# Fitting a minibinder to a fungal Cx9C protein

How can a small protein cover nonpolar patches without stranding the polar groups beside them? The target here, mitochondrial Cx9C motif-containing protein 4 from Hypocreomycetidae (possibly just one domain of it), poses that problem with a site where leucines and aromatic rings lie among hydroxyls and charges. The structures and binding effects described below all come from prediction rather than experiment.

Target sequence: MDWRKGQKEDLKVNPPCHPRAFELTDCLTKNGYKEEKCQSVILSLYECCEAFYRSNGESAVSASCPKPDLLRLKLMRLREESCEPASTN

Starting binder, 75 residues: GEEEEVSEEEVERILRKLRKRGLRVDRHEVREIFSIWVRIFGNPDPEKLEEFFVDVYGEALEKERRARRRARRRQ

Predicted complex (target, then binder):
């Protein structure tokens, strides 16, 4: 039995996407508060929020999600940054 | 770029709420993590973001406390 439904299960919790915010905070605590080390978790949070607004309309509210305009900007930036593999320079 | 600053009043409210739940909380860690939260969520509603942070971070602290208690039993 597959108990994990990915984003669909995250949308059903209260507030929607709450598990992604928990993983983000856990990641930051374990990685010395370095946001760069937690980008995949942040991306997962924003993608959950994208699905939330798609399902409920952009007038909907979740404590786990930035407003739609900010979400769109943040997603665009993160997706561009994930194409840059290293900051070794 | 200049980072957004979290006010000491916000940090103090967060600390008070977490300590009332019996959790040991480091002021510096709260300031650091909550500052990142403000950047990530945009802080559109400061009171709601604060309450959400207390809930999520409190869960993380409780989970860590349970793990520490488990490790100490092995003594």
């Amino acid at each position: 039995m597959d108990w994990r439904k990915g984003q669909k299960e995250d949308l059903k919790v209260n507030p929607p996407c709450h598990p992604r915010a928990f993983e983000l905070t856990d990641c930051l605590t374990k990685n010395g508060y370095k946001e760069e080390k937690c980008q995949s978790v942040i991306l997962s949070l924003y993608e959950c929020c994208e699905a939330f607004y798609r399902s409920n309309g952009e007038s909907a509210v979740s404590a786990s999600c930035p407003k739609p305009d900010l979400l769109r900007l943040k997603l665009m930036r993160l997706r561009e940054e994930s194409c840059e593999p290293a900051s070794t320079n | 770029g200049e980072e957004e600053e979290v006010s000491e009043e916000e940090v103090e409210r967060i600390l008070r709420k977490l300590r009332k739940r019996g959790l040991r909380v480091d002021r510096h860690e709260v300031r650091e993590i909550f500052s990142i939260w403000v950047r990530i969520f945009g802080n559109p509603d400061p009171e709601k973001l604060e309450e959400f942070f207390v809930d999520v971070y409190g869960e993380a602290l409780e989970k860590e406390r349970r793990a520490r208690r488990r490790a100490r039993r092995r003594q």

The binder uses two helices. Its second helix runs from target Tyr33, past the nonpolar patch of Leu24, Leu28 and Ile42, to the loop around Cys65. Its third helix lies against target His18, Ala21, Phe22 and Thr25. Every swap is made in the binder, and each round is compared with the current lead, the best design so far.

## The second helix and the loop beyond it

Round 1 puts isoleucine in place of Arg39, phenylalanine in place of Ile40, leucine in place of Pro44 and isoleucine in place of Val56. The variant underperforms in silico. Position 39 loses its salt bridge to target Glu35, and the binder's backbone at 39 and 40 no longer hydrogen-bonds to target Lys74 and Tyr46. Leu44 shifts from target Lys67 to Ala63, while Phe40 and Ile56 touch more of the target. The added packing apparently fails to repay the lost polar bonds.

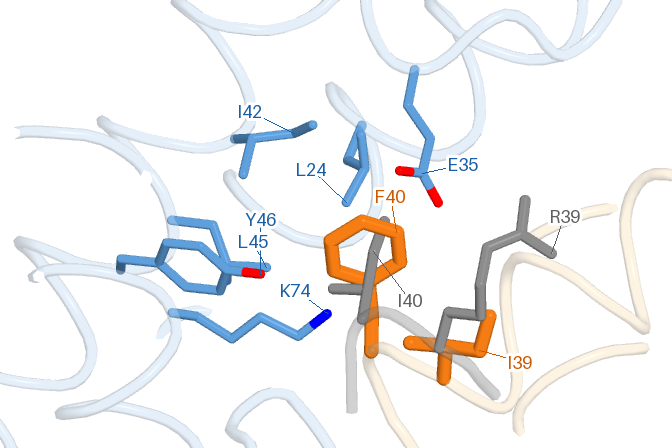
Phe40 and Ile39 near target Leu24, Glu35, Tyr46 and Lys74, with old side chains gray, new ones orange and target residues blue. Each close-up shows one of several predicted models, with close polar atoms joined by dashes; the text follows the consensus of the predictions, so the two can differ.

Round 2 brings methionine in place of Glu29, glutamate in place of both Phe41 and Val56, and glutamine in place of Glu59. The predicted effect is strongly negative, and no reliable binding geometry emerges. Phe41 ordinarily rests on target Leu45, Ser64 and Cys65, and Val56 on target His18 and Phe22. Burying carboxylates there would strip them of water, a plausible cost, though the hydrogen bond from Glu29 to target Tyr33 is also sacrificed.

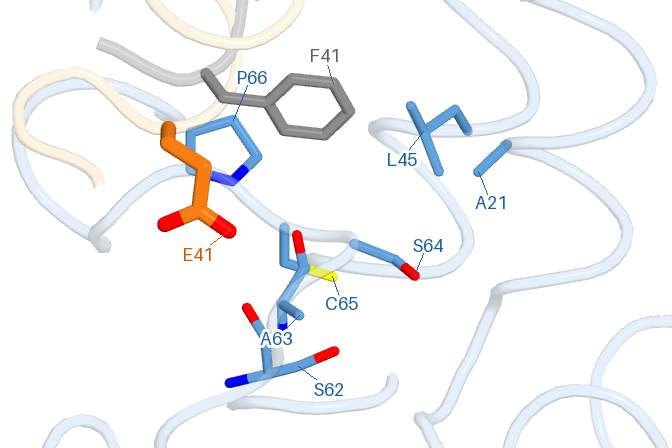
Glutamate in place of Phe41, near target Leu45, Ser64 and Cys65.

Round 3, with phenylalanine in place of Ile36 and tyrosine in place of Pro44, is heavily disfavored by the calculation. The complex is too uncertain to read. In the lead, Ile36 sits among target Leu28, Tyr33 and Glu35, and Pro44 meets target Lys67. A rigid ring may fit poorly at 36, or the binder's loop may change shape without its proline.

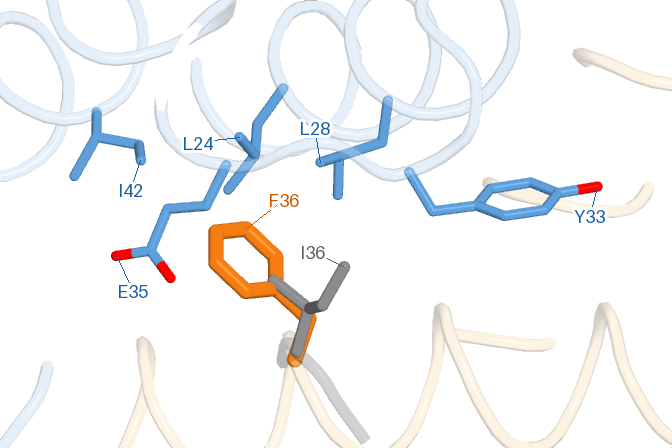
Phenylalanine in place of Ile36, near target Leu28, Tyr33 and Glu35.

Round 4 tries phenylalanine in place of His28, asparagine in place of Glu32, leucine in place of Ile36 and isoleucine in place of Trp37. It underperforms by a wide margin, again without a trustworthy complex. The swaps disturb the packing around target Tyr33 and remove the indole that hydrogen-bonds to target Thr25, but the responsible change cannot be identified.

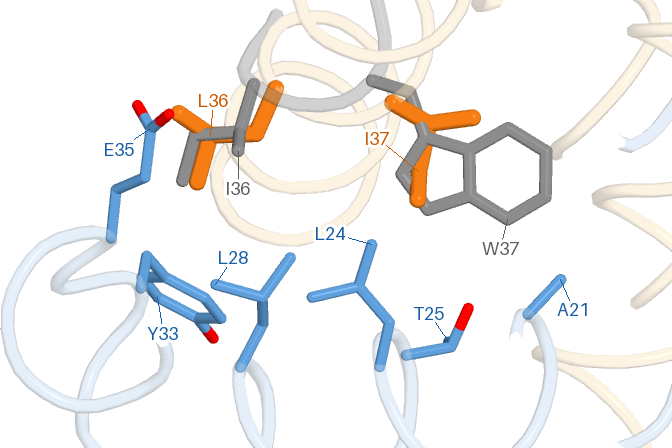
Leucine in place of Ile36 and isoleucine in place of Trp37, near target Ala21, Thr25, Leu28 and Tyr33.

## The third helix, from target His18 to Thr29

Round 5 combines leucine in place of Ile36, glycine in place of Phe52, valine in place of Tyr57 and phenylalanine in place of Lys63. The calculation disfavors it. Val57 and Phe63 keep their predecessors' partners, but Leu36 holds only target Tyr33, and the binder's Trp37 loses its hydrogen bond. Glycine vacates the pocket formed by target His18, Ala21, Ala63 and Ser64. It also tends to weaken helices, making it a likely contributor.

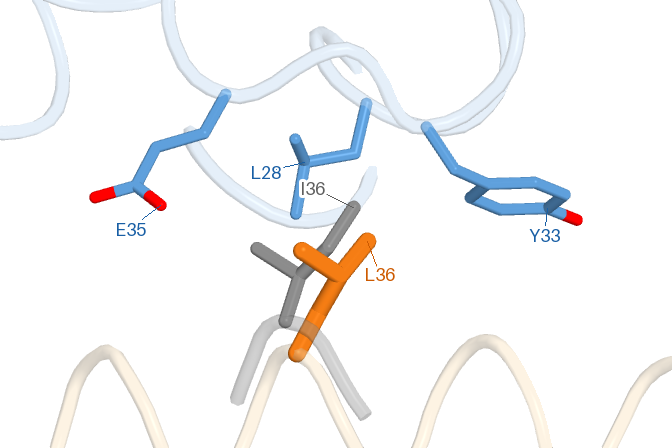
Leucine in place of Ile36, beside target Leu28, Tyr33 and Glu35.

In round 6, tryptophan in place of Phe52 and serine in place of Tyr57 have a negative predicted effect. The indole reaches target Pro15 but gives up His18, and the short serine only grazes target Thr25, which tyrosine covers in the lead. Either loss could matter.

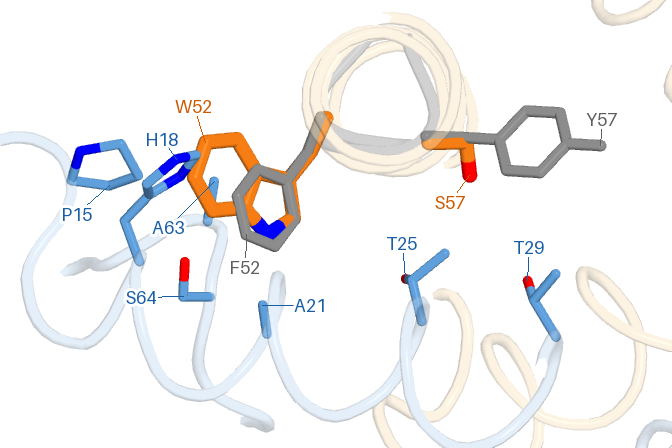
Tryptophan in place of Phe52 and serine in place of Tyr57, with target Pro15, His18 and Thr25.

Round 7 sets lysine in place of Glu29 and phenylalanine in place of Ala60, and the predicted effect is about neutral. Lys29 still leans on target Tyr33 but drops the hydrogen bond. Phe60 extends beyond target Phe22 to Thr25, Asp26 and Thr29. Gain and loss may cancel, or both may be unimportant.

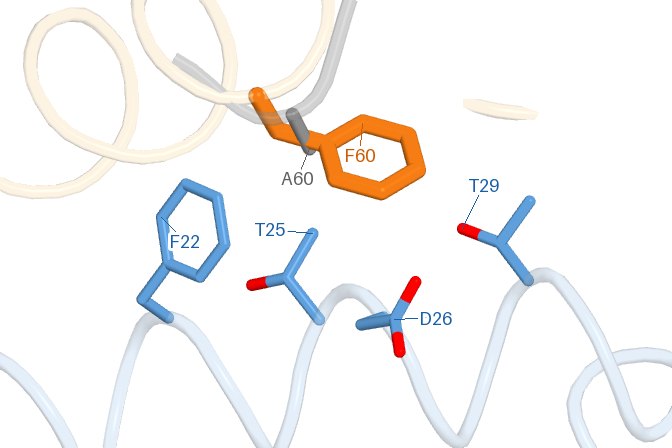
Phenylalanine in place of Ala60, facing target Phe22, Thr25, Asp26 and Thr29.

Round 8 introduces valine in place of Ile33 and tyrosine in place of Phe52. This pair outperforms in silico and becomes the current lead. Tyr52 keeps the phenylalanine's contacts, reaches target Pro15 and hydrogen-bonds to target His18 and Ser64. The shorter Val33 lets go of target Leu28 while staying on Tyr33. A ring bearing a hydroxyl suits a partly polar pocket, so tyrosine is the likelier source of the gain, although the swaps are not tested apart.

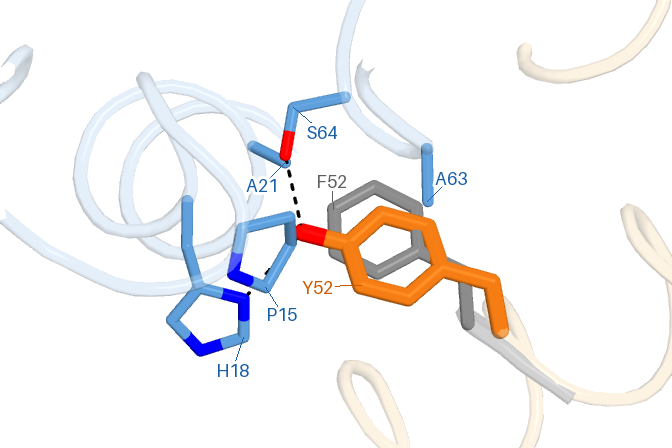
Tyrosine in place of Phe52, among target Pro15, His18, Ala21, Ala63 and Ser64.

## The end of the second helix

Round 9 places tyrosine in place of both Ile40 and Phe41, alanine in place of Gly42 and histidine in place of Lys63. The calculation strongly disfavors the set and finds no dependable docked arrangement. In the lead, Ile40 nestles against target Leu24, Ile42 and Tyr46, and Phe41 against target Leu45 and Ser64. The tyrosines may crowd these spaces, or the binder's turn may need glycine's flexibility.

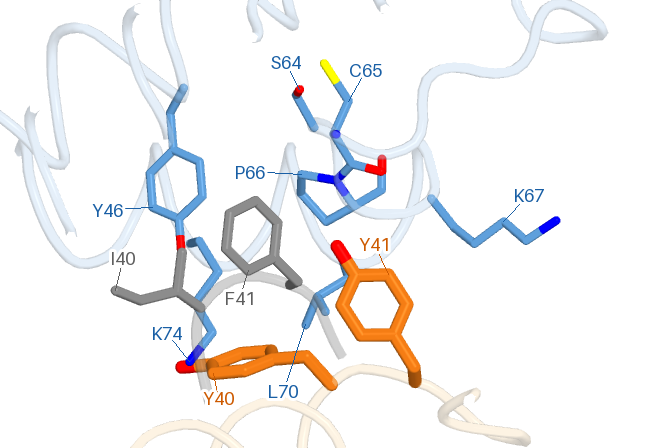
Tyrosines in place of Ile40 and Phe41, laid onto the earlier design's pose near target Tyr46, Cys65 and Lys74.

Round 10 uses leucine in place of Ile36, glutamine in place of Arg39, leucine in place of Phe41 and valine in place of Ala60. The predicted effect is large and positive, and all these swaps pass into the current lead. Leu36 packs against target Leu28 and Tyr33, leaving Glu35, which the binder's Ile40 now touches. Gln39 forfeits the salt bridge but preserves the backbone bond to target Lys74. Leu41 moves from target Leu45 and Ser64 to Cys65, and Val60 adds target Thr25 and Asp26 to Phe22. Medium-sized aliphatic groups may simply fit better, though the credit belongs to the combination.

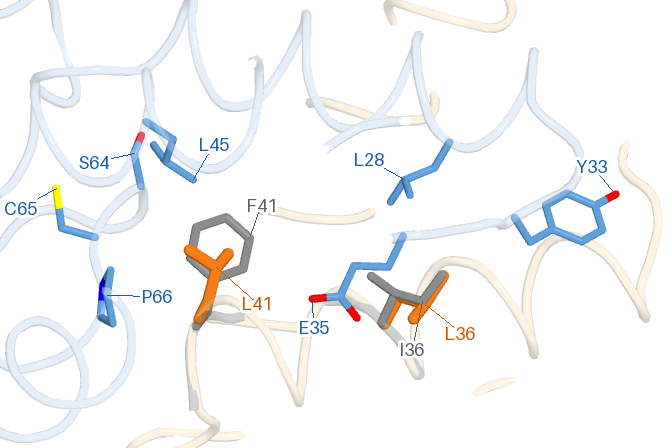
Leucines in place of Phe41 and Ile36, near target Leu28, Tyr33, Leu45 and Cys65.

## Target Tyr33 and the His18 pocket

Round 11 has tryptophan in place of His28, glutamine in place of Glu29, tryptophan in place of Leu36 and serine in place of Tyr52. It underperforms badly in silico. Both tryptophans engage target Tyr33, Trp36 even bonding to its backbone, but Gln29 all but leaves that residue. Ser52 loses the bonds to target His18 and Ser64 and leaves their pocket nearly empty. A hydroxyl seems of little use without a ring to position it.

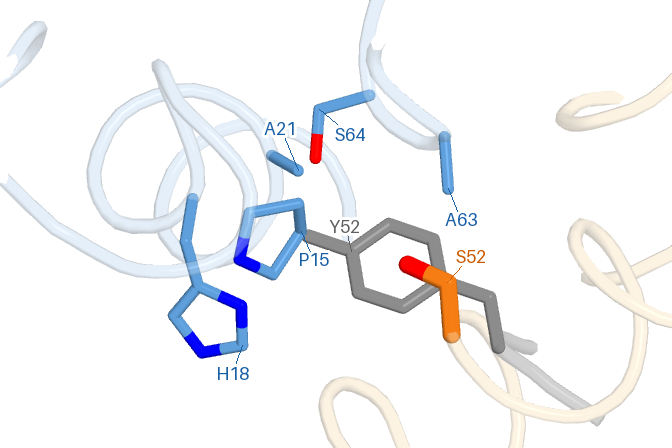
Serine in place of Tyr52, with target Pro15, His18 and Ser64.

The calculation also sharply disfavors round 12: aspartate in place of Glu29, leucine in place of Glu32, tyrosine in place of Leu36 and leucine in place of Tyr52. Asp29, Leu32 and Tyr36 all engage target Tyr33. However, Leu52 retains only target Pro15 and Ala63 and cannot hydrogen-bond through its side chain. The binder's Ile40 also loses target Leu24, Glu35 and Ile42, perhaps displaced by the ring at 36.

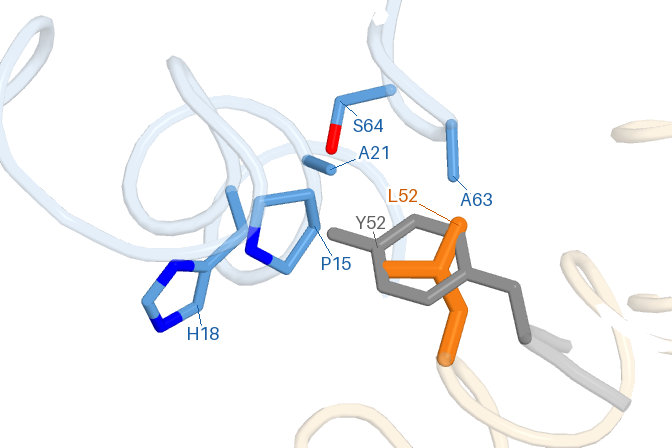
Leucine in place of Tyr52, with target Pro15, His18 and Ala63.

Round 13 tests leucine in place of Glu2, isoleucine in place of Trp37, phenylalanine in place of Tyr52 and glutamine in place of Glu64. The predicted effect is negative. Position 2 stays off the interface, Ile37 trades the bond to target Thr25 for packing on Leu24, and Gln64 bonds to target Asp26 and Thr29 instead of pairing with Lys30. Phe52 loses target Pro15, His18 and the bond to Ser64, which supports a role for the tyrosine hydroxyl.

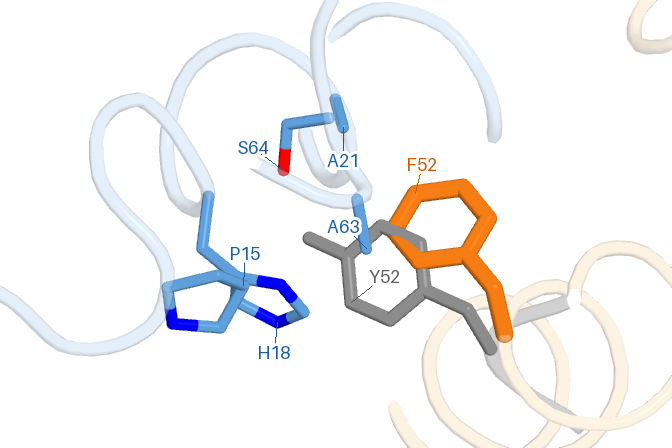
Phenylalanine in place of Tyr52, with target His18, Ala21, Ala63 and Ser64.

With valine in place of Glu29 and asparagine in place of Tyr52, round 14 underperforms the lead. Val29 touches target Tyr33 without bonding to it. Asn52 keeps target Ala63 and the bond to Ser64 but misses Pro15, His18 and Ala21, suggesting that polarity cannot substitute for reach.

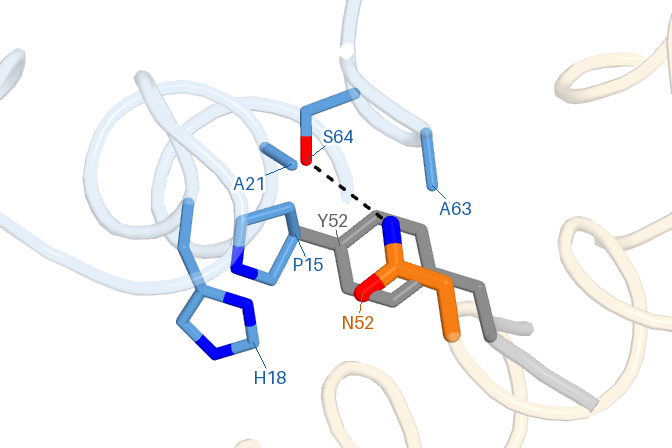
Asparagine in place of Tyr52, with target His18, Ala63 and Ser64.

Round 15, aspartate in place of Leu36 and histidine in place of Tyr52, is disfavored by the calculation. Asp36 leaves target Tyr33 and brings a negative charge close to target Glu35, where repulsion is expected. His52 bonds to target Ser64, but its smaller ring loses target His18 and Ala21.

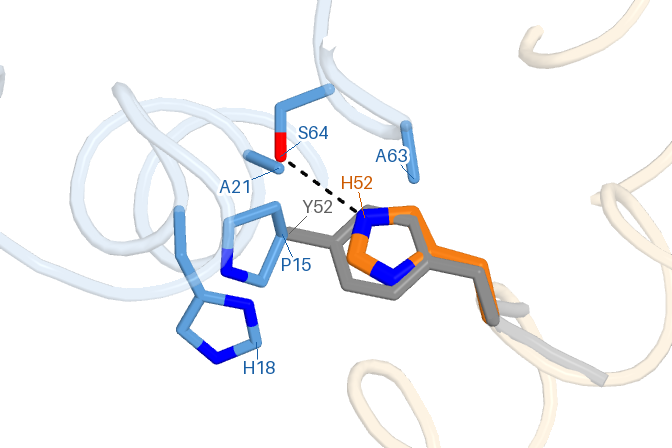
Histidine in place of Tyr52, with target Pro15, His18, Ala63 and Ser64.

## The Leu24 patch and the charges around target Asp26

Round 16 puts phenylalanine in place of His28, leucine in place of Ile40, tryptophan in place of Tyr57 and aspartate in place of Glu59. The predicted effect is negative. Phe28 finds no lasting partner, Leu40 keeps its backbone bond but stops packing on target Glu35 and Tyr46, and the shorter Asp59 loses a bond to target His18. These losses seem to outweigh a new bond from Trp57 to target Thr29 and a salt bridge from the binder's Lys63 to target Asp26.

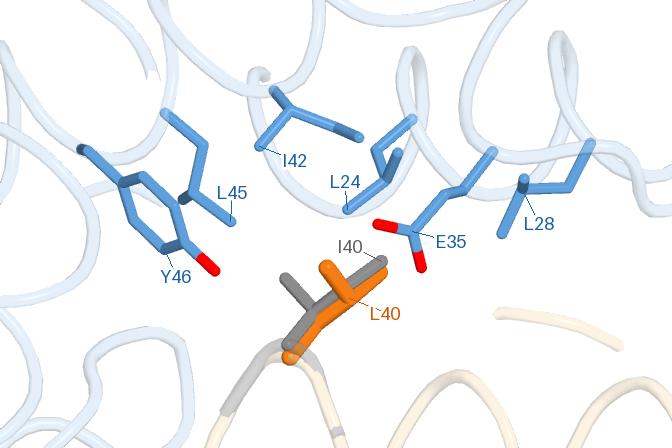
Leucine in place of Ile40, near target Leu24, Glu35, Ile42 and Tyr46.

Round 17 combines phenylalanine in place of His28, isoleucine in place of Trp37, glutamate in place of Pro44 and lysine in place of Glu64. It is favored by the calculation and becomes the current lead. Phe28 now rests on target Tyr33, whereas Ile37 and Glu44 merely brush the target. Replacing Glu64 costs a salt bridge to target Lys30 but removes a like charge beside Asp26. Lys64 bonds to target Thr29, and the binder's Lys63 pairs with target Asp26. Better charge matching may help, but round 13 also removes that repulsion and round 16 forms that pair, so neither ensures a gain.

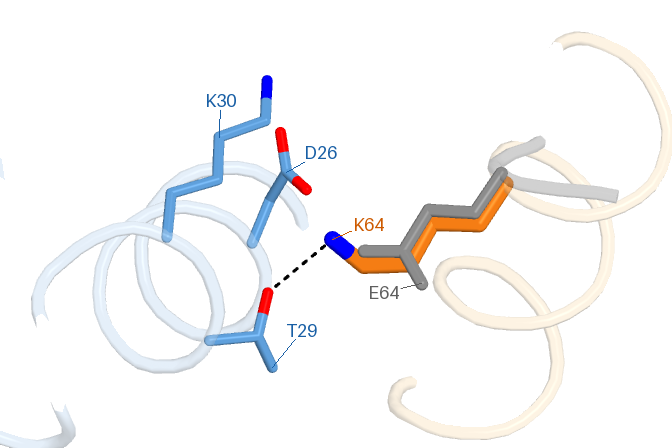
Lysine in place of Glu64, near target Asp26, Thr29 and Lys30.

## The whole interface

The best design carries the swaps of rounds 8, 10 and 17. It far outperforms the start in silico, and its interface is modelled with confidence.

Final binder sequence: GEEEEVSEEEVERILRKLRKRGLRVDRFEVREVFSLIVQILGNEDPEKLEEYFVDVYGEVLEKKRRARRRARRRQ

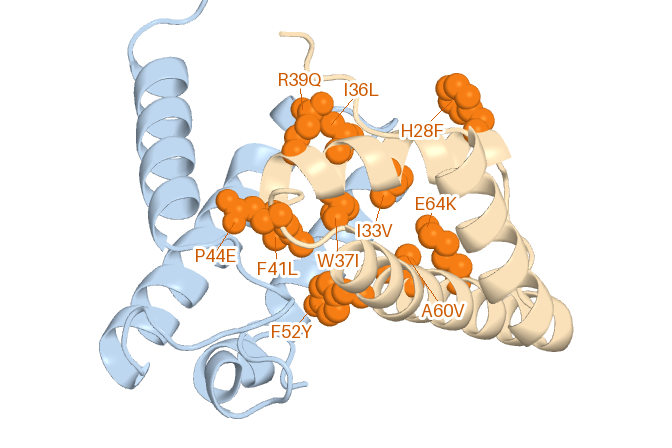
The whole final complex, with the target pale blue, the binder pale orange and side chains that differ from the start as orange spheres.

The predictions favor tyrosine at binder position 52, where it fills a pocket and bonds to target His18 and Ser64. Every replacement tried there underperforms, though always alongside other swaps. On the second helix they favor aliphatic Leu36, Ile40 and Leu41 against target Leu28, Leu24 and Cys65, with backbone bonds from positions 39 and 40 to target Lys74 and Tyr46 intact. Around target Tyr33, the best design supplies packing from Phe28, Glu32 and Val33 and a hydrogen bond from Glu29.

On the third helix, the favored pattern is compact valines at 56 and 60 against target Phe22, Tyr57 over target Thr25, glutamate at 59 to reach target His18, and lysines at 63 and 64 near target Asp26 and Thr29. The calculations counsel against aromatic rings at 36 and 40, acidic side chains at 36, 41 and 56, and anything that leaves the His18 pocket underfilled.